# Reading substitutions in an antibody Fv designed against a HicB-like antitoxin

The target is the HicB-like antitoxin of toxin-antitoxin system domain-containing protein.

Target sequence: MIRRVTIYSGEDGYWVVECPSLPGCVSQGKTQEEALINIKEAIQGYILALEEDGLPVPQENVETLENLLLVV

Starting Fv, numbered sequentially along each chain: VH: QVQLVQSGAEVKKPGSSVKVSCKASGYTFLKHALSWVRQAPGQGLEWIGGIIPKYDETNYNAKFQGRVTITVDKSTTTAYMELSSLRSEDTAVYFCARGLGDIFNGPMIVWGQGTTVTVSS VL: DIQMTQSPSSLSASVGDRVTITCKASQSISGELAWYQQKPGKAPKFLIYAAEYLASGVPDRFSGSGSGTDFTLTISSLQPEDFATYFCQQDFSDPVTFGQGTKLEIK

The predicted pose of the binder on its target:
């Protein structure tokens, strides 16, 4: 599965990563690499929680302004 | 099936405390956050706070900070909400609700039946 | 705190009517909105998460839409069991907040 993410710098040099197609799915890290690893885990956990509750998994939106593609 | 069963109705005097229980079953207790929400008669819903049982990590609505304590007993898969220094405006139905995954604040997927707390002199 | 304002506060409608209830956030919540149905004396029932995704077992006459600050719940053809109070909830920012509710009554 491929999910688009957005990454931006936060205060004190940490990085914030969001998955727009999964509302509220956000992670951070002290480096960009750490933040991307963390958001991958968060996306996987978010989807598993949805499936455990029998909820639909939001589909990936094909158009976004700034994205990193993340294979999950 | 996922179930949240709450303790029975309470009648309390102003200045006292109440402790409401919420027994969870049908899911992995440690994997899901649990919240407490109240509803005064004829009113809307108000979030009190929540807990992530795996870490005993709590988050309280600032309105209740200092008067509320949310705890869990992992061995009995039971959550508790204790509200102290009760006032008449604390008269409400108190609900526990289980969230999506082990994160604070999300949709409240499963609700307990509610516990009526009446505060009167 | 993010304030959630529902419109209308109450509404009378007939079986078979199409009904739209709105929920407005005091600031953008990026689609992190849930809807609940509550009948008198009962706990709220989860209907919709992330503005548009129906919970398991919710009839497809219910739908949600919106992003940013403006959200709607639509019931395409009212049934007798749909008369209840409806609440929206944001989970974007701490603390979680609910709209004041919209009471849907039989005309």
């Amino acid at each position: 599965m491929i999910r688009r993410v957005t990454i931006y710098s936060g205060e004190d040099g940490y990085w914030v990563v969001e998955c727009p197609s999964l509302p509220g799915c956000v992670s951070q890290g002290k480096t960009q690499e750490e933040a991307l690893i963390n958001i991958k885990e968060a996306i996987q956990g978010y989807i598993l929680a949805l499936e455990e509750d029998g909820l639909p998994v939001p589909q990936e939106n094909v158009e976004t302004l700034e994205n990193l593609l993340l294979v999950v | 099936q996922v179930q949240l069963v709450q303790s029975g109705a309470e009648v309390k005097k102003p200045g006292s405390s109440v402790k409401v229980s919420c027994k969870a079953s049908g899911y992995t207790f440690l994997k899901h956050a649990l919240s407490w929400v109240r509803q005064a008669p004829g009113q809307g819903l108000e979030w009190i706070g929540g807990i992530i049982p795996k870490y005993d990590e709590t988050n309280y609505n600032a309105k209740f900070q200092g008067r509320v304590t949310i705890t869990v007993d992992k061995s009995t898969t039971t959550a508790y909400m204790e509200l102290s220094s009760l006032r008449s405006e604390d008269t409400a139905v108190y609900f526990c609700a289980r969230g999506l995954g082990d994160i604070f604040n999300g949709p409240m997927i499963v609700w307990g039946q509610g516990t009526t707390v009446t505060v009167s002199s | 705190d993010i304030q959630m304002t529902q419109s209308p506060s109450s509404l009378s409608a007939s079986v078979g009517d199409r009904v739209t209830i709105t929920c407005k956030a005091s600031q953008s919540i990026s689609g992190e909105l849930a809807w609940y149905q509550q009948k008198p004396g009962k706990a709220p029932k989860f209907l919709i998460y992330a503005a548009e995704y129906l919970a398991s077992g919710v009839p497809d006459r219910f739908s949600g839409s919106g992003s940013g600050t403006d959200f709607t719940l639509t019931i395409s053809s009212l049934q007798p069991e749909d008369f209840a109070t409806y609440f929206c909830q944001q989970d974007f920012s701490d603390p979680v907040t609910f709209g004041q509710g919209t009471k849907l009554e039989i005309k």

Every structure and outcome here is a computed prediction, and none has been measured.

## Round 1: heavy-chain H32Q + G101F, light-chain Y49V

Heavy-chain H32 grazes target E52 and D53, and heavy-chain G101 grazes target A49. Light-chain Y49 lies against target L50, L55 and P58 and hydrogen-bonds to the P56 backbone. Compared with the starting design, our reference, do these substitutions leave binding intact?

Prediction: No, they severely impair it. The variant cannot be placed reliably on the target. Valine lacks tyrosine's reach and hydroxyl, a plausible cause, though the heavy-chain substitutions may contribute.

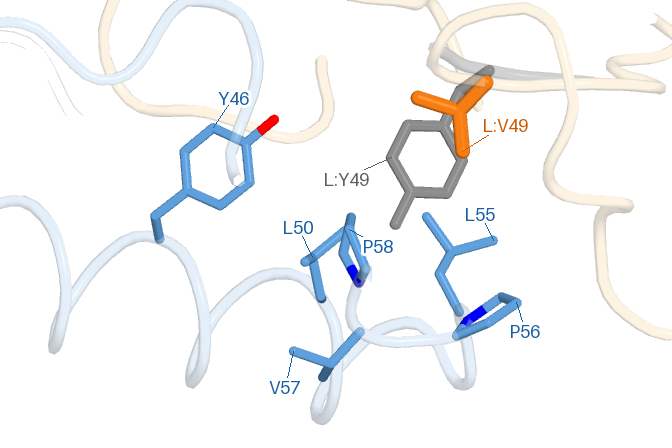
Light-chain Y49V is overlaid on the reference pose, old side chain gray and new orange, with target residues including L50, L55, P56 and P58 in blue. Each close-up shows one of several predicted models, with close polar atoms joined by dashes; the text counts only contacts that most of the models share.

## Round 2: heavy-chain R98I + light-chain S56R

Heavy-chain R98, in CDR-H3, forms a salt bridge with target D53, while light-chain S56 brushes target G54 and L55. Is this variant a poorer binder than the reference?

Prediction: Yes, a far poorer binder. No dependable pose emerges. Isoleucine cannot pair with aspartate's charge, so the missing salt bridge is a likely factor.

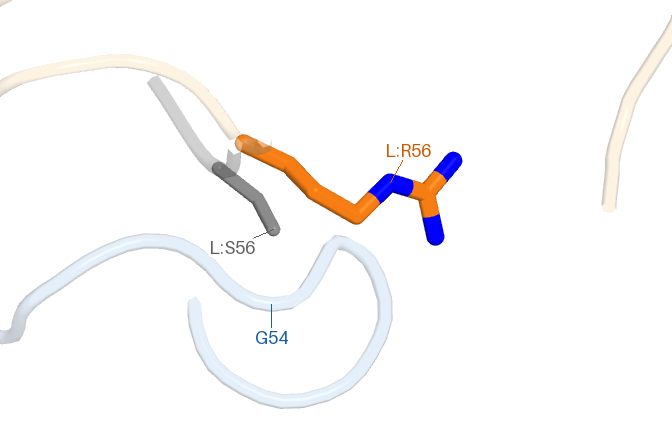
Light-chain S56R is overlaid on the reference pose beside target G54.

## Round 3: light-chain S30W + S56L

Light-chain S30, in CDR-L1, has no stable target contact, and light-chain S56 only skims target G54 and L55. What verdict describes the binding consequence?

Prediction: Decline. The pose is uncertain, and the original contacts do not explain the loss. Large hydrophobic groups may be poorly suited to these peripheral positions.

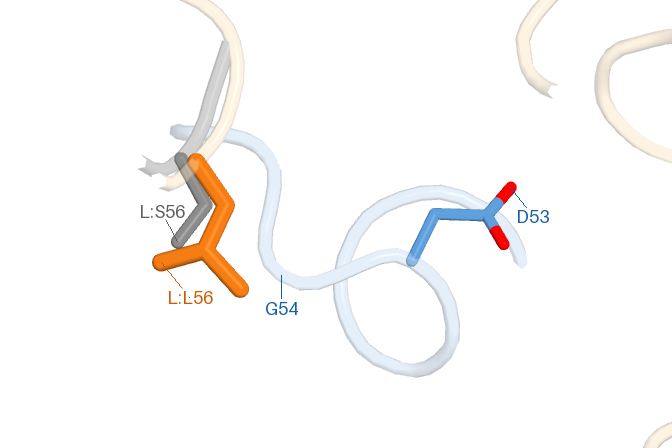
Light-chain S56L appears with target D53 and G54.

## Round 4: light-chain Y49I + Y53F

Light-chain Y49, a framework residue, meets target L50, L55, P58 and the P56 backbone. Light-chain Y53, in CDR-L2, rests on target P56 and P58. Does replacing both leave binding intact?

Prediction: No, it impairs binding. No reliable complex results. Phenylalanine keeps its ring, whereas isoleucine gives up both ring and hydroxyl, making Y49I the stronger suspect.

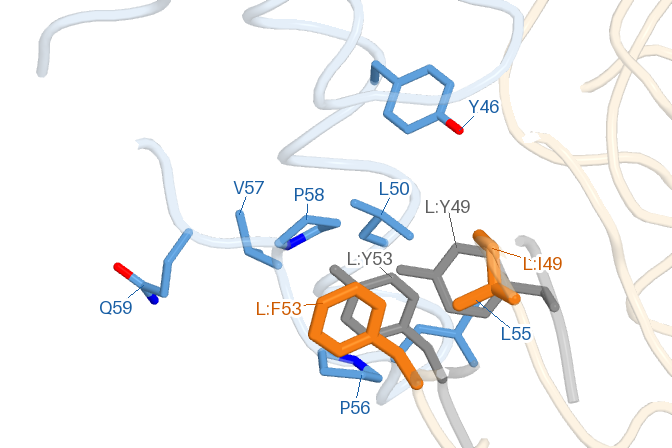
Light-chain Y49I + Y53F is shown with target Y46, L50 and L55 through Q59.

## Round 5: heavy-chain I109R + light-chain S30W

Heavy-chain I109 sits against target D53, and light-chain S30 has no steady partner. Is this variant a poorer binder than the reference?

Prediction: Yes, a poorer binder. Its placement is unresolved. Arginine near aspartate sounds attractive, but heavy-chain R98 already pairs there, and another positive charge may crowd it. S30W, shared with round 3, could also be responsible.

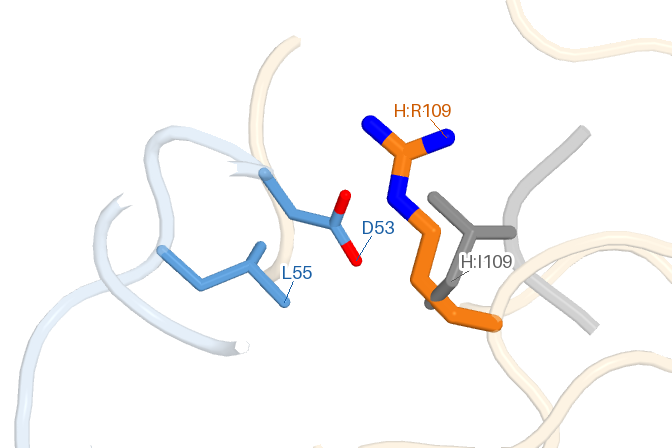
Heavy-chain I109R appears with target D53 and L55.

## Round 6: heavy-chain G101L + light-chain E32Q

Heavy-chain G101, in CDR-H3, hardly reaches target A49. Light-chain E32 lies against target P23 and G24 and hydrogen-bonds to the G24 backbone. What happens to binding?

Prediction: Improvement, and a large one. The leucine now rests against target Y46, while the glutamine keeps the contact with target P23 and the G24 hydrogen bond. Covering an aromatic surface and removing a charge beside uncharged residues could both help. This variant becomes the reference.

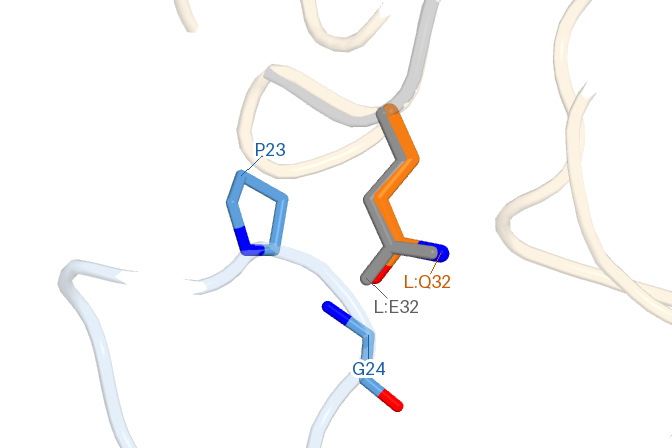
Light-chain E32Q is shown with target P23 and G24.

## Round 7: heavy-chain L100Y + L101H

Heavy-chain L100 nestles against target A49 and L50, and heavy-chain L101 against target Y46. Do two aromatic replacements leave binding intact?

Prediction: No, they greatly impair it. There is no trustworthy pose. This nonpolar face of the target helix probably accommodates leucines more readily than rigid, more polar rings.

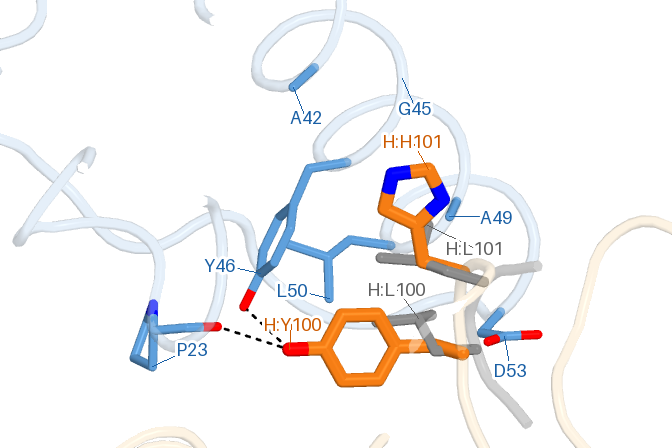
Heavy-chain L100Y + L101H appears with target residues including Y46, A49 and L50.

## Round 8: heavy-chain D56G + G106S

Neither heavy-chain D56, in CDR-H2, nor G106, in CDR-H3, touches the target consistently. Is this variant a poorer binder than the reference?

Prediction: No, a roughly equivalent binder. The new residues make no lasting contact either, which probably explains the indifference. The substitutions are not kept.

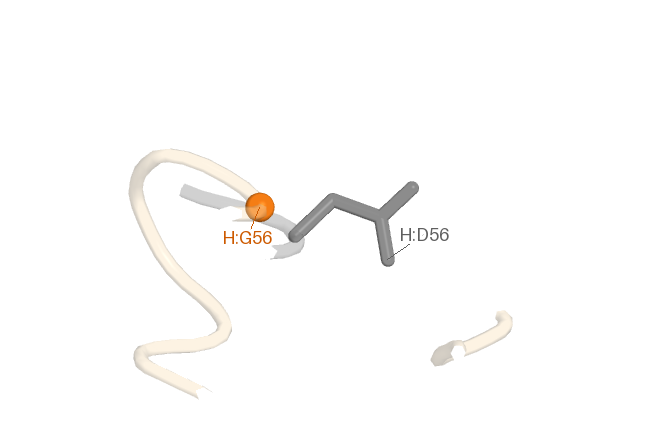
Heavy-chain D56G is shown with no target residue near enough to draw.

## Round 9: light-chain G31K + D91Y

Light-chain G31, in CDR-L1, and D91, in CDR-L3, both lack stable target contacts. Which word sums up the binding consequence?

Prediction: Improvement. The lysine lies against target P23, plausibly using its hydrocarbon stem to cover the proline ring. The tyrosine finds no steady partner, although removing a negative charge might help indirectly near this acidic site. Both substitutions join the reference.

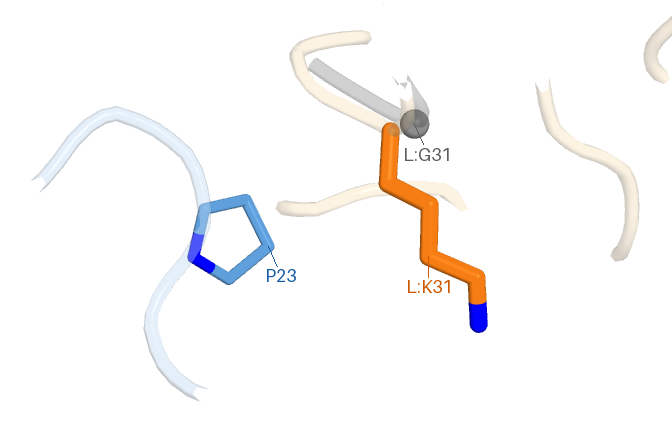
Light-chain G31K appears beside target P23.

## Round 10: light-chain Y49M + Y53F

In this reference, light-chain Y49 touches target L50 and L55 and hydrogen-bonds to the P56 backbone. Light-chain Y53 covers target P56 and P58. Do these substitutions leave binding intact?

Prediction: No, they sharply impair it. The methionine retains only target L50, and the phenylalanine only target P58. Hydrophobicity alone seems insufficient here: the tyrosines' shape and the backbone hydrogen bond probably matter too.

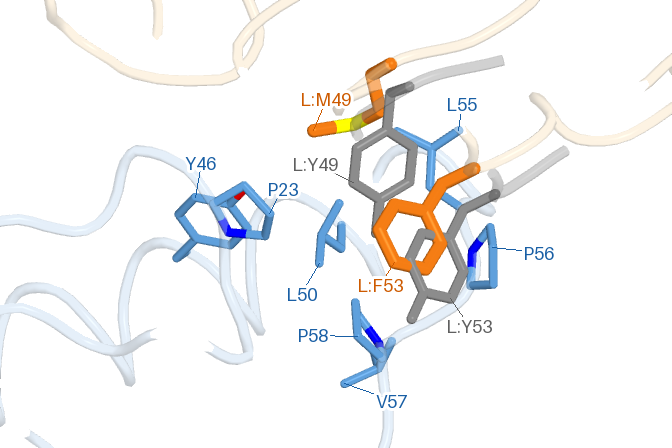
Light-chain Y49M + Y53F is shown with target residues including L50, L55, P56 and P58.

## Round 11: heavy-chain L100D + light-chain Y49W

Heavy-chain L100 contacts target A49 and L50, while light-chain Y49 engages target L50, L55 and the P56 backbone. Is this variant a poorer binder than the reference?

Prediction: Yes, a much poorer binder. No convincing pose is found. Aspartate would put a charge against nonpolar side chains, and tryptophan probably cannot reproduce tyrosine's hydrogen-bond geometry. Either could account for the loss.

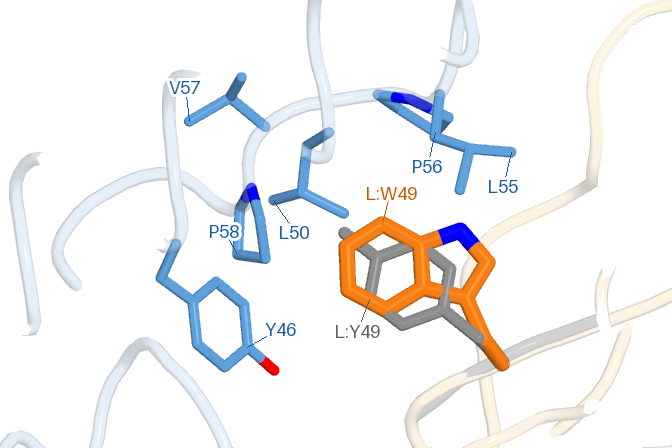
Light-chain Y49W is overlaid on the reference pose near target Y46, L50 and L55 through P58.

## Round 12: heavy-chain L100Y + light-chain A50M

Heavy-chain L100 sits on target A49 and L50, and light-chain A50, in CDR-L2, on target P23. What does enlarging both do to binding?

Prediction: Decline, and a steep one. The tyrosine hydrogen-bonds to target Y46 and touches Y46, L50 and L55, while the methionine spans target P23 and P58. Light-chain Y49 gains packing against target P56, and light-chain Y53 and S56 gain hydrogen bonds to the backbones of target Q59 and G54, respectively.

However, light-chain K31 loses target P23, and light-chain Q32 loses target G24. The added bulk may shift the target away from CDR-L1, so new contacts need not mean a better fit.

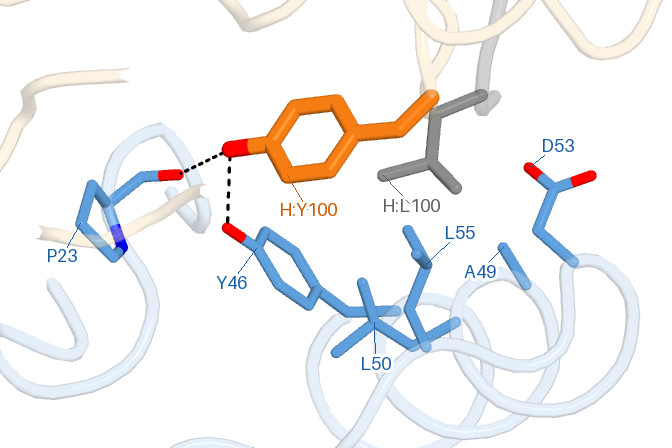
Heavy-chain L100Y appears with target residues including Y46, A49, L50 and L55.

## Round 13: heavy-chain L101V + I109R, light-chain Y53A

Heavy-chain L101 meets target Y46, heavy-chain I109 meets target D53, and light-chain Y53 meets target P56 and P58. Do these substitutions leave binding intact?

Prediction: No, they badly impair it. The complex cannot be modelled with confidence. Valine and alanine probably give up useful packing, and arginine may again crowd heavy-chain R98, but the effects cannot be separated.

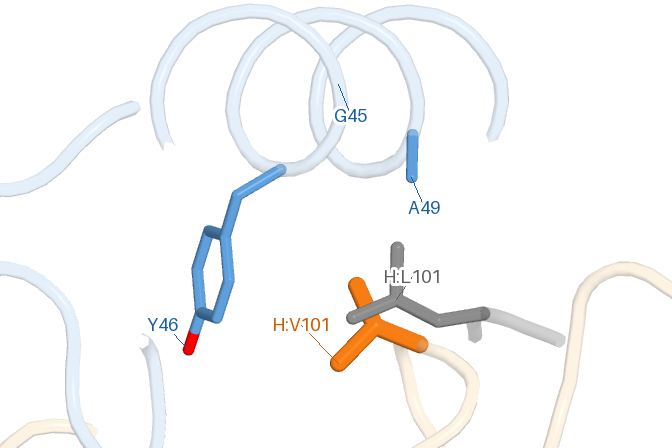
Heavy-chain L101V is shown with target G45, Y46 and A49.

## Round 14: heavy-chain I52L + N105T, light-chain S30K

Heavy-chain I52 in CDR-H2, heavy-chain N105 in CDR-H3 and light-chain S30 make no persistent target contact. Is this variant a poorer binder than the reference?

Prediction: No, it is a better binder. The lysine forms a salt bridge with target E18, although light-chain Q32 loses its hydrogen bond to target G24. The new heavy-chain residues still lack steady contacts. The charge pair, which tryptophan could not supply earlier, is the likeliest explanation, though it is not tested alone. All three substitutions enter the reference.

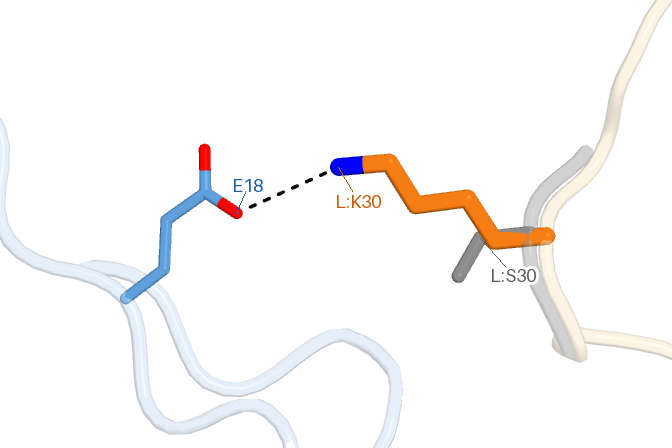
Light-chain S30K appears beside target E18.

## Round 15: light-chain Y49V + L54M + S56N

Light-chain Y49 contacts target L50, L55 and P58 and hydrogen-bonds to the P56 backbone. Light-chain L54 grazes target L55 and P56, and light-chain S56 grazes target G54 and L55. What verdict describes the binding consequence?

Prediction: Decline, by a wide margin. The valine scarcely reaches target L55, and the methionine remains marginal. The asparagine settles against target G54 with a backbone-to-backbone hydrogen bond, apparently too little to offset losing the tyrosine.

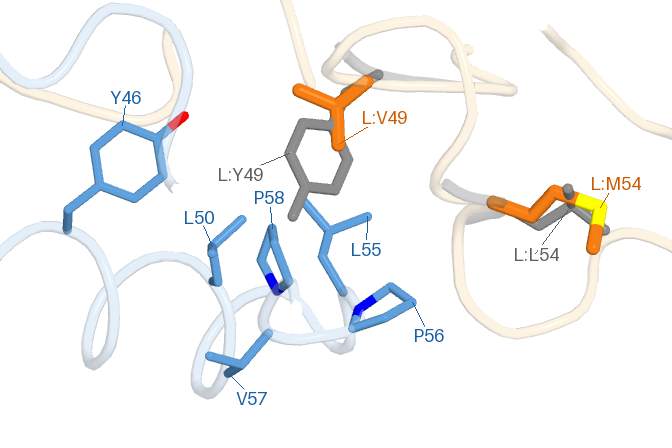
Light-chain Y49V + L54M is shown with target Y46, L50 and L55 through P58.

## The resulting design

The best design comes from round 14. It carries heavy-chain I52L + G101L + N105T and light-chain S30K + G31K + E32Q + D91Y. It is predicted to bind far better than the start, with moderate confidence in its modelled interface.

Final Fv: VH: QVQLVQSGAEVKKPGSSVKVSCKASGYTFLKHALSWVRQAPGQGLEWIGGILPKYDETNYNAKFQGRVTITVDKSTTTAYMELSSLRSEDTAVYFCARGLLDIFTGPMIVWGQGTTVTVSS VL: DIQMTQSPSSLSASVGDRVTITCKASQSIKKQLAWYQQKPGKAPKFLIYAAEYLASGVPDRFSGSGSGTDFTLTISSLQPEDFATYFCQQYFSDPVTFGQGTKLEIK

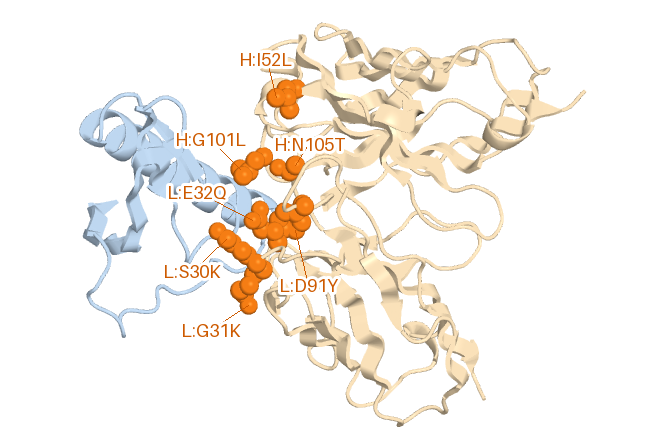
The final complex shows the target in pale blue, the binder in pale orange and the side chains that differ from the start as orange spheres.

## What does this target want from a binder?

Along the target helix, the predictions favor leucines at heavy-chain 100 and 101, covering target Y46, A49 and L50. Target D53 takes a salt bridge from heavy-chain R98 and packing from heavy-chain I109.

Along the target loop from L55 to P58, they favor the aromatic light-chain residues Y49 and Y53, beside the unvaried light-chain F46. Every variant replacing Y49 fares worse, though always with other substitutions present.

Around target P23 and G24, they favor a small light-chain A50, a long K31 and a neutral Q32, with a positive light-chain K30 reaching target E18.

The predictions discourage combinations that put charge or polar rings in place of the CDR-H3 leucines, arginine at heavy-chain 109 or tryptophan at light-chain 30, or that sacrifice the light-chain tyrosines at 49 and 53.